# Designing a nanobody against AlkB

The target is the alpha-ketoglutarate-dependent dioxygenase AlkB from Alteromonadales.

Target sequence: MQQDMFSTHSKRLVLQPMVDANVLYMVNFIDDPQATELYQNLRQNLSWRQDSIKMYGKSVKIPRLQAWYGDPEAKYTYSGLDMTPMPWNDALMNIKYDLEELCDTRFNSVLANYYRDGQDSMGWHADNEPELGEKPVIASVTLGQARDFDFRHNVTGEKVRFTLQNGSLLLMKGSTQRYWQHALPKRMRANCGRINLTFRNILQ

Starting nanobody, numbered sequentially along the chain: DVQLQESGGGLVQAGGSLRLSCAASGSLSYFYTVGWWRQAPGKEREFVARIRLTGDIDLADSVKGRFTISIDSAENTLALQMNRLKPEDTAVYYCFASRGGEYWGQGTQVTVSS

Computed backbone of the complex, before any changes:
């Protein structure tokens, strides 16, 4: 029986045919039962908060919850305030070690995004802040409800869509953040929650 | 429980070529890193080449341009093509794999005569 083109029983990272990018996708980076258990644990235990941003002069809650964990040196200053991540817990630390070995790089930060249901979303952006460096390695782990995840090329407008599965790994490397933006669109048929764990190395 | 078995070693004259192969009892794509290390008599084991699950390939400076590492997914084997061999390449060559722990083959002797 043939599995789909992105699903293998051998847990293979598959390079995606995207110009000006280096994007790899692996289903079952964390096996489904373990990923589901991890989803429930993190949903219950992470220090979730819903921040606000200014939009057209108004304070608007972002359409998701966030929790930030990492090494003490991964802090930054926002609007004159020093921001420090929460210390790693065992669950996040174990994933970090696996990713560090897989990617041969250090990760000192993880931003967890909790999309409570399909009405929560993330708009178009790139992970291209200066403190991430010129060619950041970004590892994104999905837990819970599968969701569509869109890429759009900054110049050509080419779009590519993934449906990020429970326990999957999306690895973004090279010039991806320079030439592509990404988004998590609303999906009214998605009735369950999704946690995304975005591992990054914040440069000093 | 993964077992690694090397083959293809032997005696070759300087300037010649050899192809080493490593068969694995489990899928090579399970590991985050697979590769080759070598140990010459009286020396410590040293890195030769590796392929990461990301597809990244690293080669030791001493073998760049001469050695090529590859995976045959259909045969589930890791290969090391060694060209323009030098007497300094004489060593026992070990297949290596890692994911949370290290796995080593028994080694295969490569001897390069001048």
């Amino acid at each position: 029986m043939q599995q789909d083109m992105f699903s293998t029983h051998s847990k293979r990272l598959v390079l995606q045919p995207m110009v000006d990018a280096n994007v790899l996708y692996m289903v079952n980076f964390i096996d489904d039962p373990q990923a589901t258990e991890l989803y429930q644990n993190l949903r219950q235990n992470l220090s979730w908060r819903q921040d606000s941003i200014k939009m057209y002069g108004k304070s608007v809650k972002i359409p998701r919850l966030q929790a930030w964990y990492g090494d003490p040196e991964a802090k930054y200053t926002y609007s004159g305030l020093d921001m420090t991540p929460m210390p790693w817990n065992d669950a996040l630390m174990n994933i970090k070690y696996d990713l560090e070995e897989l990617c041969d790089t250090r990760f000192n930060s993880v931003l967890a995004n909790y999309y409570r249901d399909g009405q929560d979303s993330m708009g178009w952006h790139a992970d291209n802040e200066p403190e991430l460096g010129e060619k950041p390695v970004i590892a994104s782990v999905t837990l819970g409800q599968a969701r569509d995840f869109d890429f759009r090329h900054n110049v050509t407008g080419e779009k590519v869509r993934f449906t990020l599965q429970n326990g999957s790994l999306l690895l973004m490397k090279g010039s991806t953040q320079r030439y592509w933006q990404h988004a998590l669109p609303k999906r009214m048929r998605a009735n369950c929650g999704r946690i995304n764990l975005t591992f990054r190395n914040i440069l000093q | 429980d993964v077992q690694l078995q090397e083959s293809g070693g032997g005696l070759v004259q300087a300037g010649g070529s050899l192809r080493l192969s490593c068969a694995a009892s489990g899928s090579l794509s399970y590991f985050y890193t697979v590769g080759w290390w070598r140990q010459a008599p009286g020396k410590e084991r040293e890195f030769v080449a590796r392929i990461r699950l990301t597809g990244d390939i690293d080669l030791a400076d001493s073998v760049k341009g001469r050695f090529t590492i590859s995976i045959d997914s259909a045969e589930n084997t890791l290969a090391l093509q060694m060209n323009r061999l030098k007497p300094e390449d004489t060593a026992v060559y070990y297949c290596f794999a890692s994911r949370g722990g290290e796995y080593w083959g028994q080694g295969t002797q490569v001897t390069v005569s001048s």

All structures and outcomes here are computed predictions, and none has been checked by experiment.

## Trial 1

R52K, in CDR2, leaves the nanobody about as good a predicted binder as before. Lysine keeps the positive charge, and neither version has a reliable pose from which to read contacts. The starting design remains the baseline.

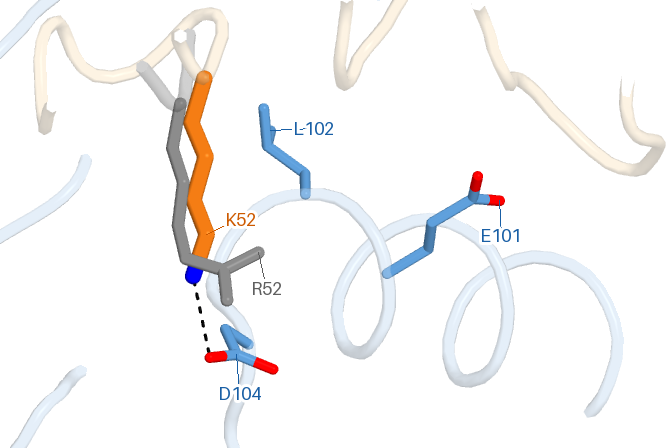
R52K near target Glu101, Leu102 and Asp104, with the old side chain gray, the new one orange and target residues blue. Here and below, any dashes link polar atoms that lie close in one sampled model; the discussion ignores those that don't recur across predictions.

## Trial 2

Combining Y32F, L53F and G100R, one in each CDR, gives a poorer predicted binder. The mutations remove a hydroxyl, enlarge a hydrophobic side chain and add a positive charge. With the pose still uncertain, none can be singled out.

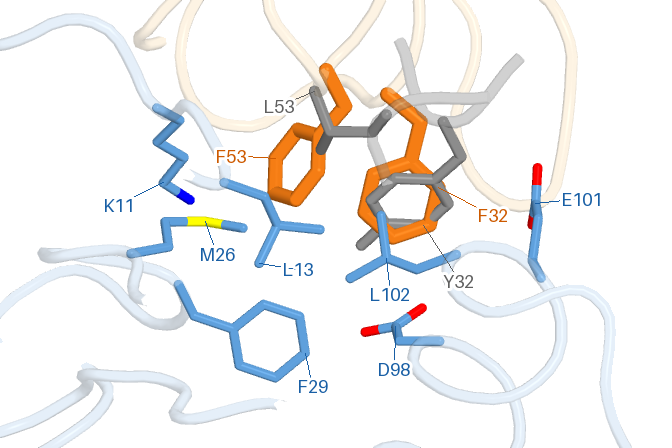
L53F and Y32F, with target residues including Met26, Asp98 and Leu102.

## Trial 3

L53F alone is also a poorer predicted binder than the baseline. It may therefore have contributed to the previous result, but there are no dependable contacts to show why the ring is disfavored.

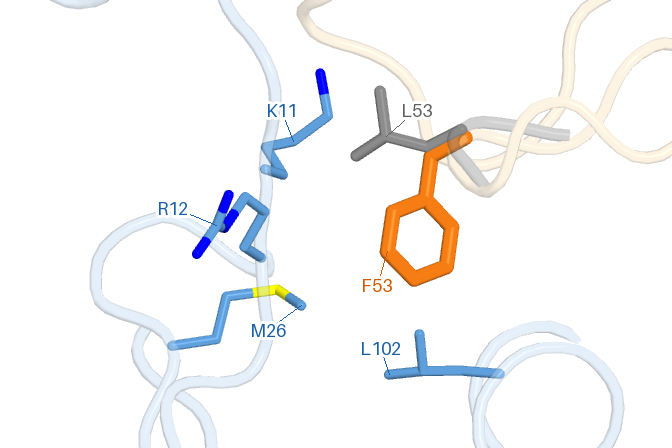
L53F near target Lys11, Arg12, Met26 and Leu102, with the old binder overlaid on the new pose.

## Trial 4

With R52G, the nanobody is a poorer predicted binder. Since lysine is tolerated here, a long, positive side chain may be useful, though the binding mode remains unresolved.

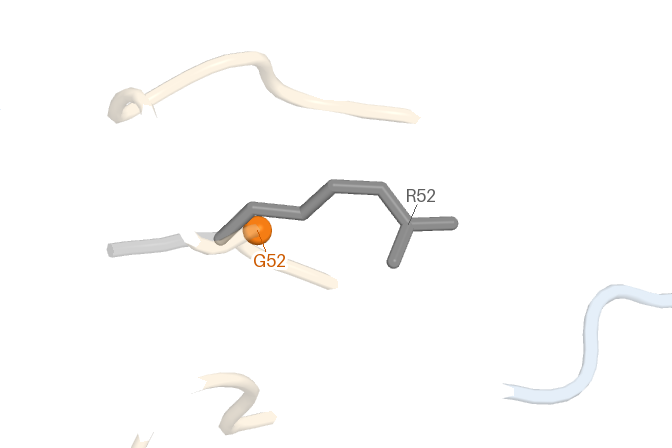
R52G, with the old binder overlaid on the new pose and no target residue close enough to draw.

## Trial 5

Y32S, L53E and S98L together make a poorer predicted binder. They remove a ring from CDR1, add an acid to CDR2 and make CDR3 more hydrophobic. No trustworthy pose emerges to explain the result.

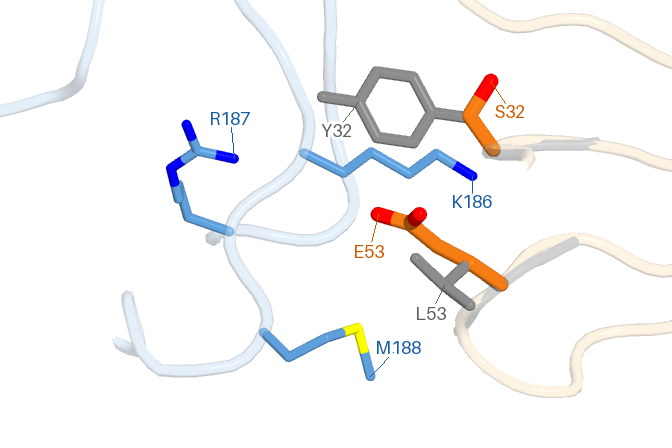
Y32S and L53E, with target Lys186, Arg187 and Met188.

## Trial 6

G100R on its own yields a far better predicted binder and becomes the baseline. The nanobody now has a well-defined pose, with CDR3 against a target helix. Arg100 forms a salt bridge with target Asp98, rests against Tyr97 and Asp98, and hydrogen-bonds to the backbone of Asn94. Its own backbone hydrogen-bonds to target Glu101.

Arginine's reach and positive tip suit this acidic surface, where glycine has no side chain to offer. In trial 2, the accompanying mutations evidently masked the benefit.

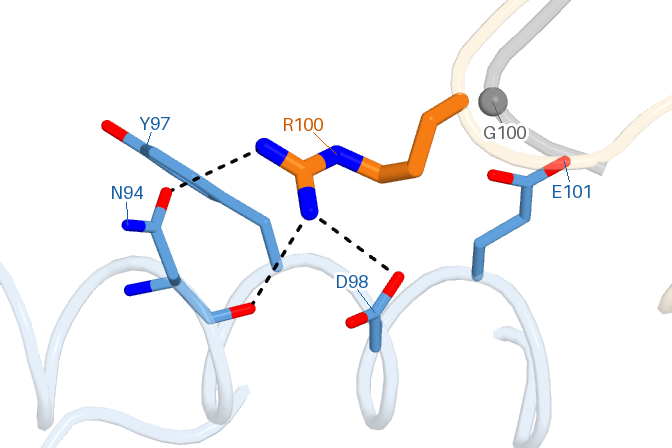
G100R beside target Asn94, Tyr97, Asp98 and Glu101.

## Trial 7

The combination of S29N, L53G and S98N is a far poorer predicted binder. In the baseline, binder Ser29 hydrogen-bonds to the backbone of target Lys11, binder Leu53 lies against target Met26 and Leu102, and binder Ser98 hydrogen-bonds to target Glu101.

The variant has no convincing pose. Glycine gives up the hydrophobic contact, and the longer asparagines may not fit where the serines do, but these effects cannot be separated.

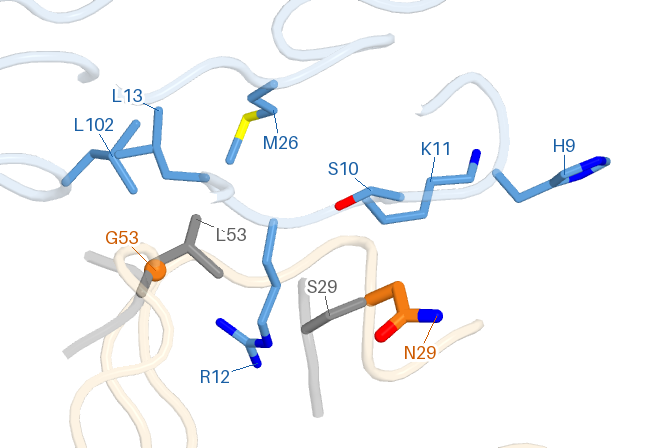
L53G and S29N, with target residues including Lys11, Met26 and Leu102.

## Trial 8

R100M produces a far poorer predicted binder. Methionine is long and flexible, but it cannot reproduce arginine's salt bridge to target Asp98 or its hydrogen bond to Asn94, and the pose becomes uncertain. Taken with glycine, this suggests that the charged, hydrogen-bonding tip matters more than simply filling the space.

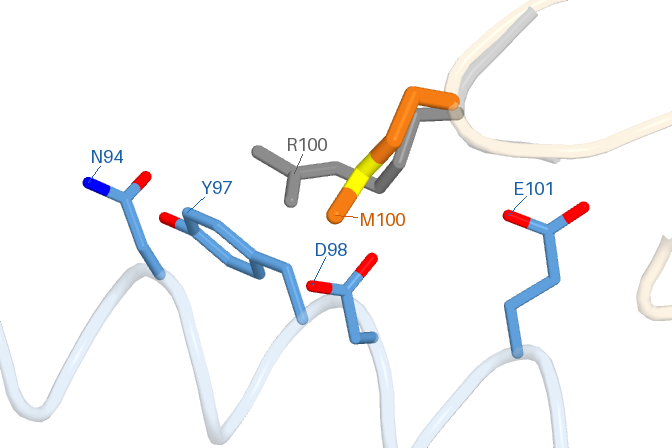
R100M near target Asn94, Tyr97, Asp98 and Glu101, with the variant overlaid on the earlier pose.

## Trial 9

With S27T, S29Y and L53Q, the design is a better predicted binder, and all three carry forward. The pose shifts. Binder Thr27, like the serine before it, only grazes target His9. Binder Tyr29 trades serine's hydrogen bond to the Lys11 backbone for contact with target His9 and Arg12.

Binder Gln53 loses leucine's contact with target Met26, keeps Leu102, and hydrogen-bonds to the backbone of Lys11 and Leu13. An amide is well suited to exposed backbone, although the gain can only be credited to the set.

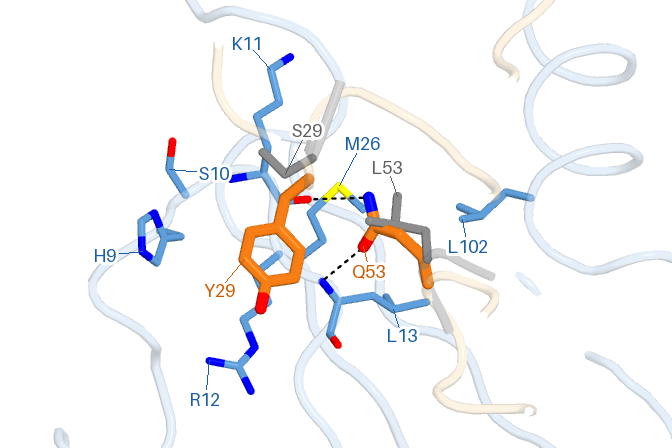
L53Q and S29Y, with target residues including His9, Lys11, Arg12, Leu13 and Leu102.

## Trial 10

R99F, in CDR3, makes the nanobody a far poorer predicted binder, with no dependable pose. Binder Arg99 sits near the like-charged target Lys11 and hydrogen-bonds to Glu101 through its backbone. These contacts do not explain the loss, since phenylalanine removes the repulsion and retains the backbone groups. Perhaps arginine supports the loop's shape.

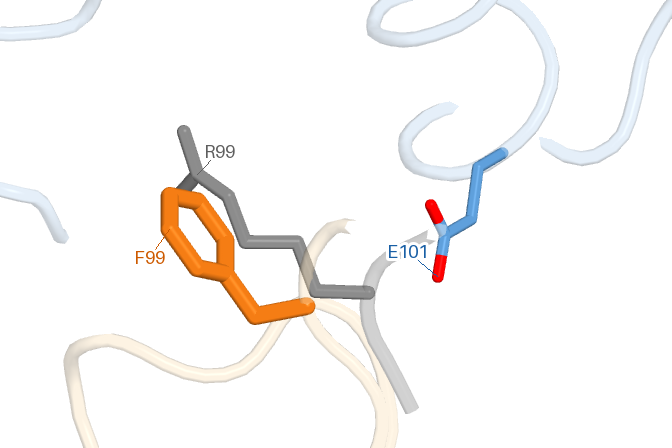
R99F beside target Glu101.

## Trial 11

After Y29A, the design is a far poorer predicted binder. Binder Tyr29 lies against target His9 and Arg12, whereas alanine reaches only Arg12. This isolated change suggests that the broad aromatic side chain matters in the current pose.

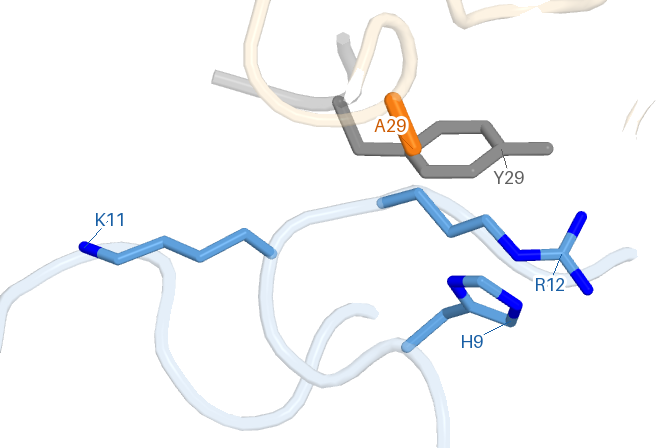
Y29A near target His9, Lys11 and Arg12.

## Trial 12

Y32W, in CDR1, gives a far poorer predicted binder. Binder Tyr32 hydrogen-bonds to target Asp98 and nestles against Asp98, Glu101 and Leu102. Tryptophan keeps that packing and adds target Phe29, but loses the hydrogen bond.

Elsewhere, binder Gln53 gains contact with target Arg12, while binder Tyr29 loses His9 and binder Arg99 loses its backbone bond to Glu101. The larger ring seems to disturb the fit beyond its own site.

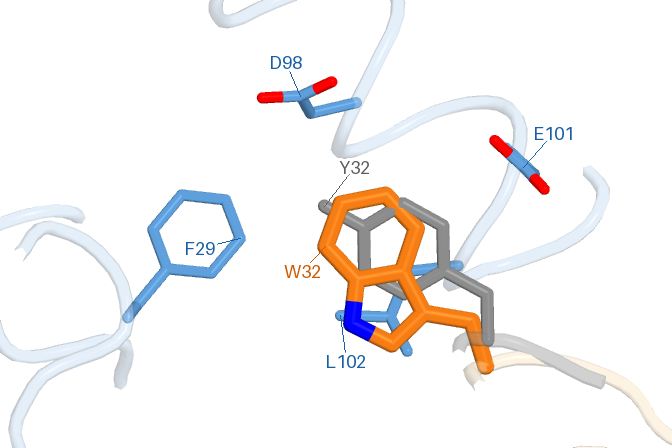
Y32W among target Phe29, Asp98, Glu101 and Leu102.

## Trial 13

Y32K is likewise a far poorer predicted binder, and its placement on the target is unclear. Lysine could in principle pair with target Asp98 or Glu101, but it lacks tyrosine's flat ring. Together with tryptophan, this points to a need for both the ring's shape and a well-placed hydroxyl.

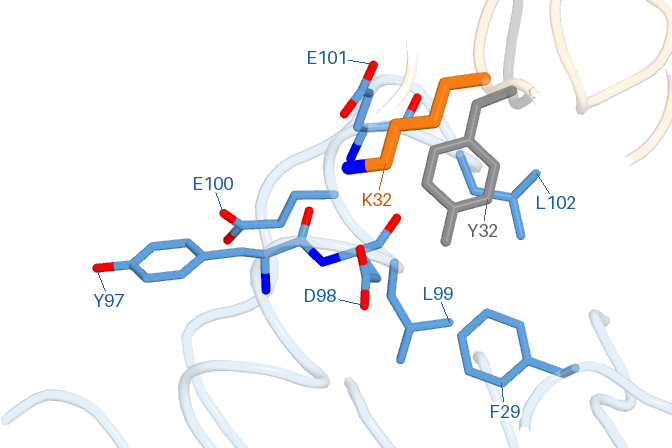
Y32K near target residues including Asp98, Glu101 and Leu102, with the variant overlaid on the earlier pose.

## Trial 14

Making Y29S, Y32F and D56E together leaves a far poorer predicted binder without a credible pose. Serine removes the ring that meets target His9 and Arg12, and phenylalanine lacks the hydroxyl that bonds to target Asp98. Glutamate lengthens binder Asp56, which forms a salt bridge with target Lys173. Any of these could contribute.

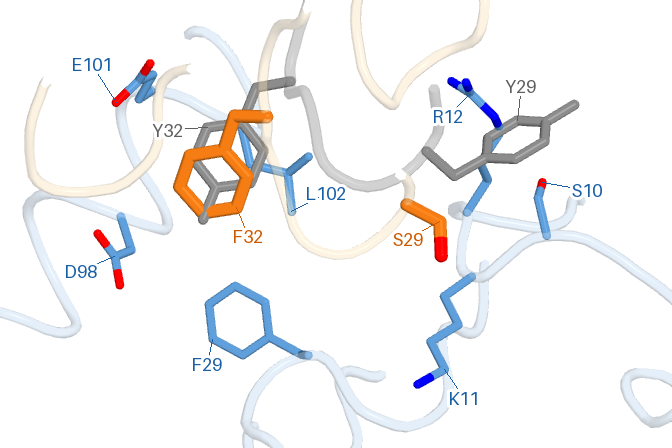
Y32F and Y29S, with target residues including Arg12, Asp98, Glu101 and Leu102.

## Trial 15

T54I, in CDR2, is a better predicted binder and becomes the baseline. Threonine only brushes target Leu13, Leu24, Leu102, Leu171 and Lys173. Isoleucine settles against Cys103, and binder Tyr30 gains contact with target Lys11. A larger, nonpolar side chain probably suits these leucine-rich surroundings better than a hydroxyl does.

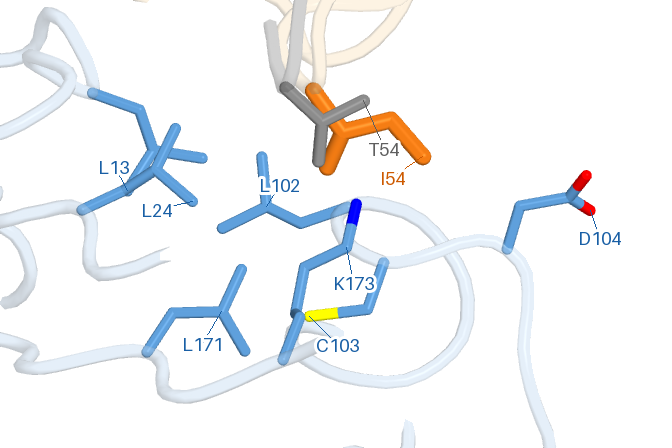
T54I amid target residues including Leu13, Leu24, Leu102, Cys103 and Leu171.

## Trial 16

Y29T, Y32N and S98T add up to a far poorer predicted binder. Binder Tyr29, now against target Lys11 and Arg12, loses its ring, as does binder Tyr32. Threonine also adds a methyl where binder Ser98 bonds to target Glu101. The pose is no longer reliable, which fits the earlier tyrosine substitutions without isolating a cause.

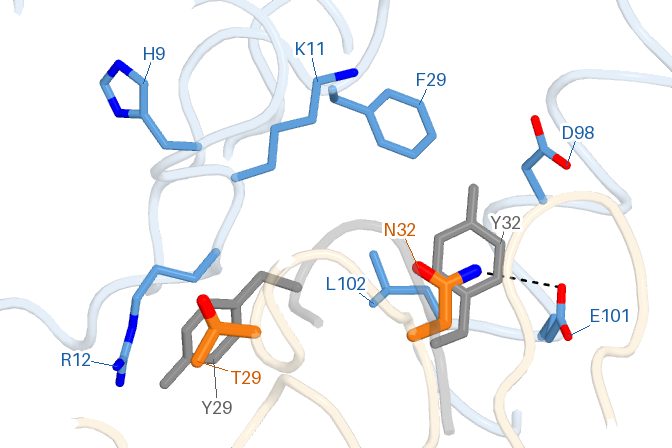
Y32N and Y29T, with target residues including Lys11, Arg12, Asp98 and Leu102.

## Trial 17

The variant carrying Y32M, I54M and S98T is a far poorer predicted binder, again with no settled pose. Met32 cannot supply tyrosine's hydrogen bond to target Asp98, Met54 replaces the branched side chain against target Cys103, and Thr98 may crowd the bond to target Glu101. Their individual effects are unknown.

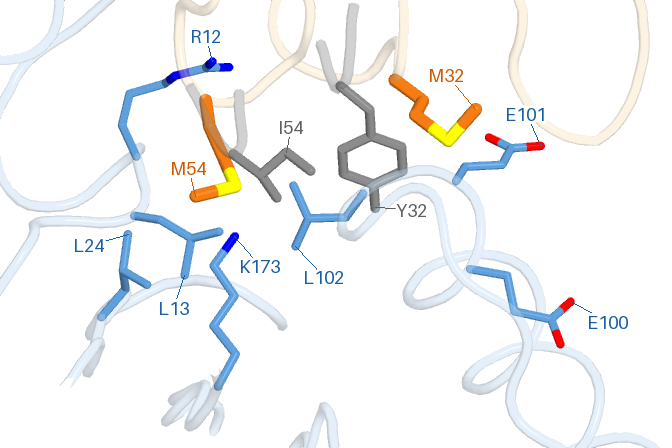
Y32M and I54M, with target residues including Leu13, Leu24, Glu101 and Leu102.

## What the target wants from a binder

The best design comes from trial 15 and carries S27T, S29Y, L53Q, T54I and G100R. It is a far better predicted binder than the start, with a confidently modelled interface.

Final sequence: DVQLQESGGGLVQAGGSLRLSCAASGTLYYFYTVGWWRQAPGKEREFVARIRQIGDIDLADSVKGRFTISIDSAENTLALQMNRLKPEDTAVYYCFASRRGEYWGQGTQVTVSS

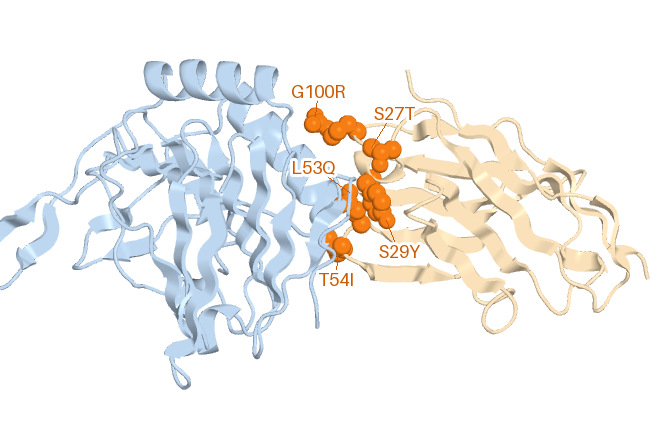
The final complex, with the target pale blue, the binder pale orange and side chains that differ from the start as orange spheres.

Along the target helix, the predictions favor arginine at binder position 100 and tyrosine at 32, both engaging target Asp98. Binder Ser98 bonds to target Glu101, though it is never varied alone.

Near the target's N-terminus, they favor tyrosine at binder position 29, against Lys11 and Arg12, with binder Tyr30 also meeting Lys11. Glutamine at 53, introduced as part of a set, bonds to the backbone of target Lys11 and Leu13. Position 54 prefers hydrophobic isoleucine beside target Cys103, while binder Arg52 supplies a positive partner for target Asp104.

The predictions argue against removing the charge at binder position 100, shrinking Tyr29, or replacing Tyr32 with a larger ring or a flexible chain. Like charges remain between binder Asp56 and target Asp104, and between binder Arg99 and target Lys11. Avoid assuming that such pairs are easy gains, because replacing Arg99 with phenylalanine gives a far poorer predicted binder.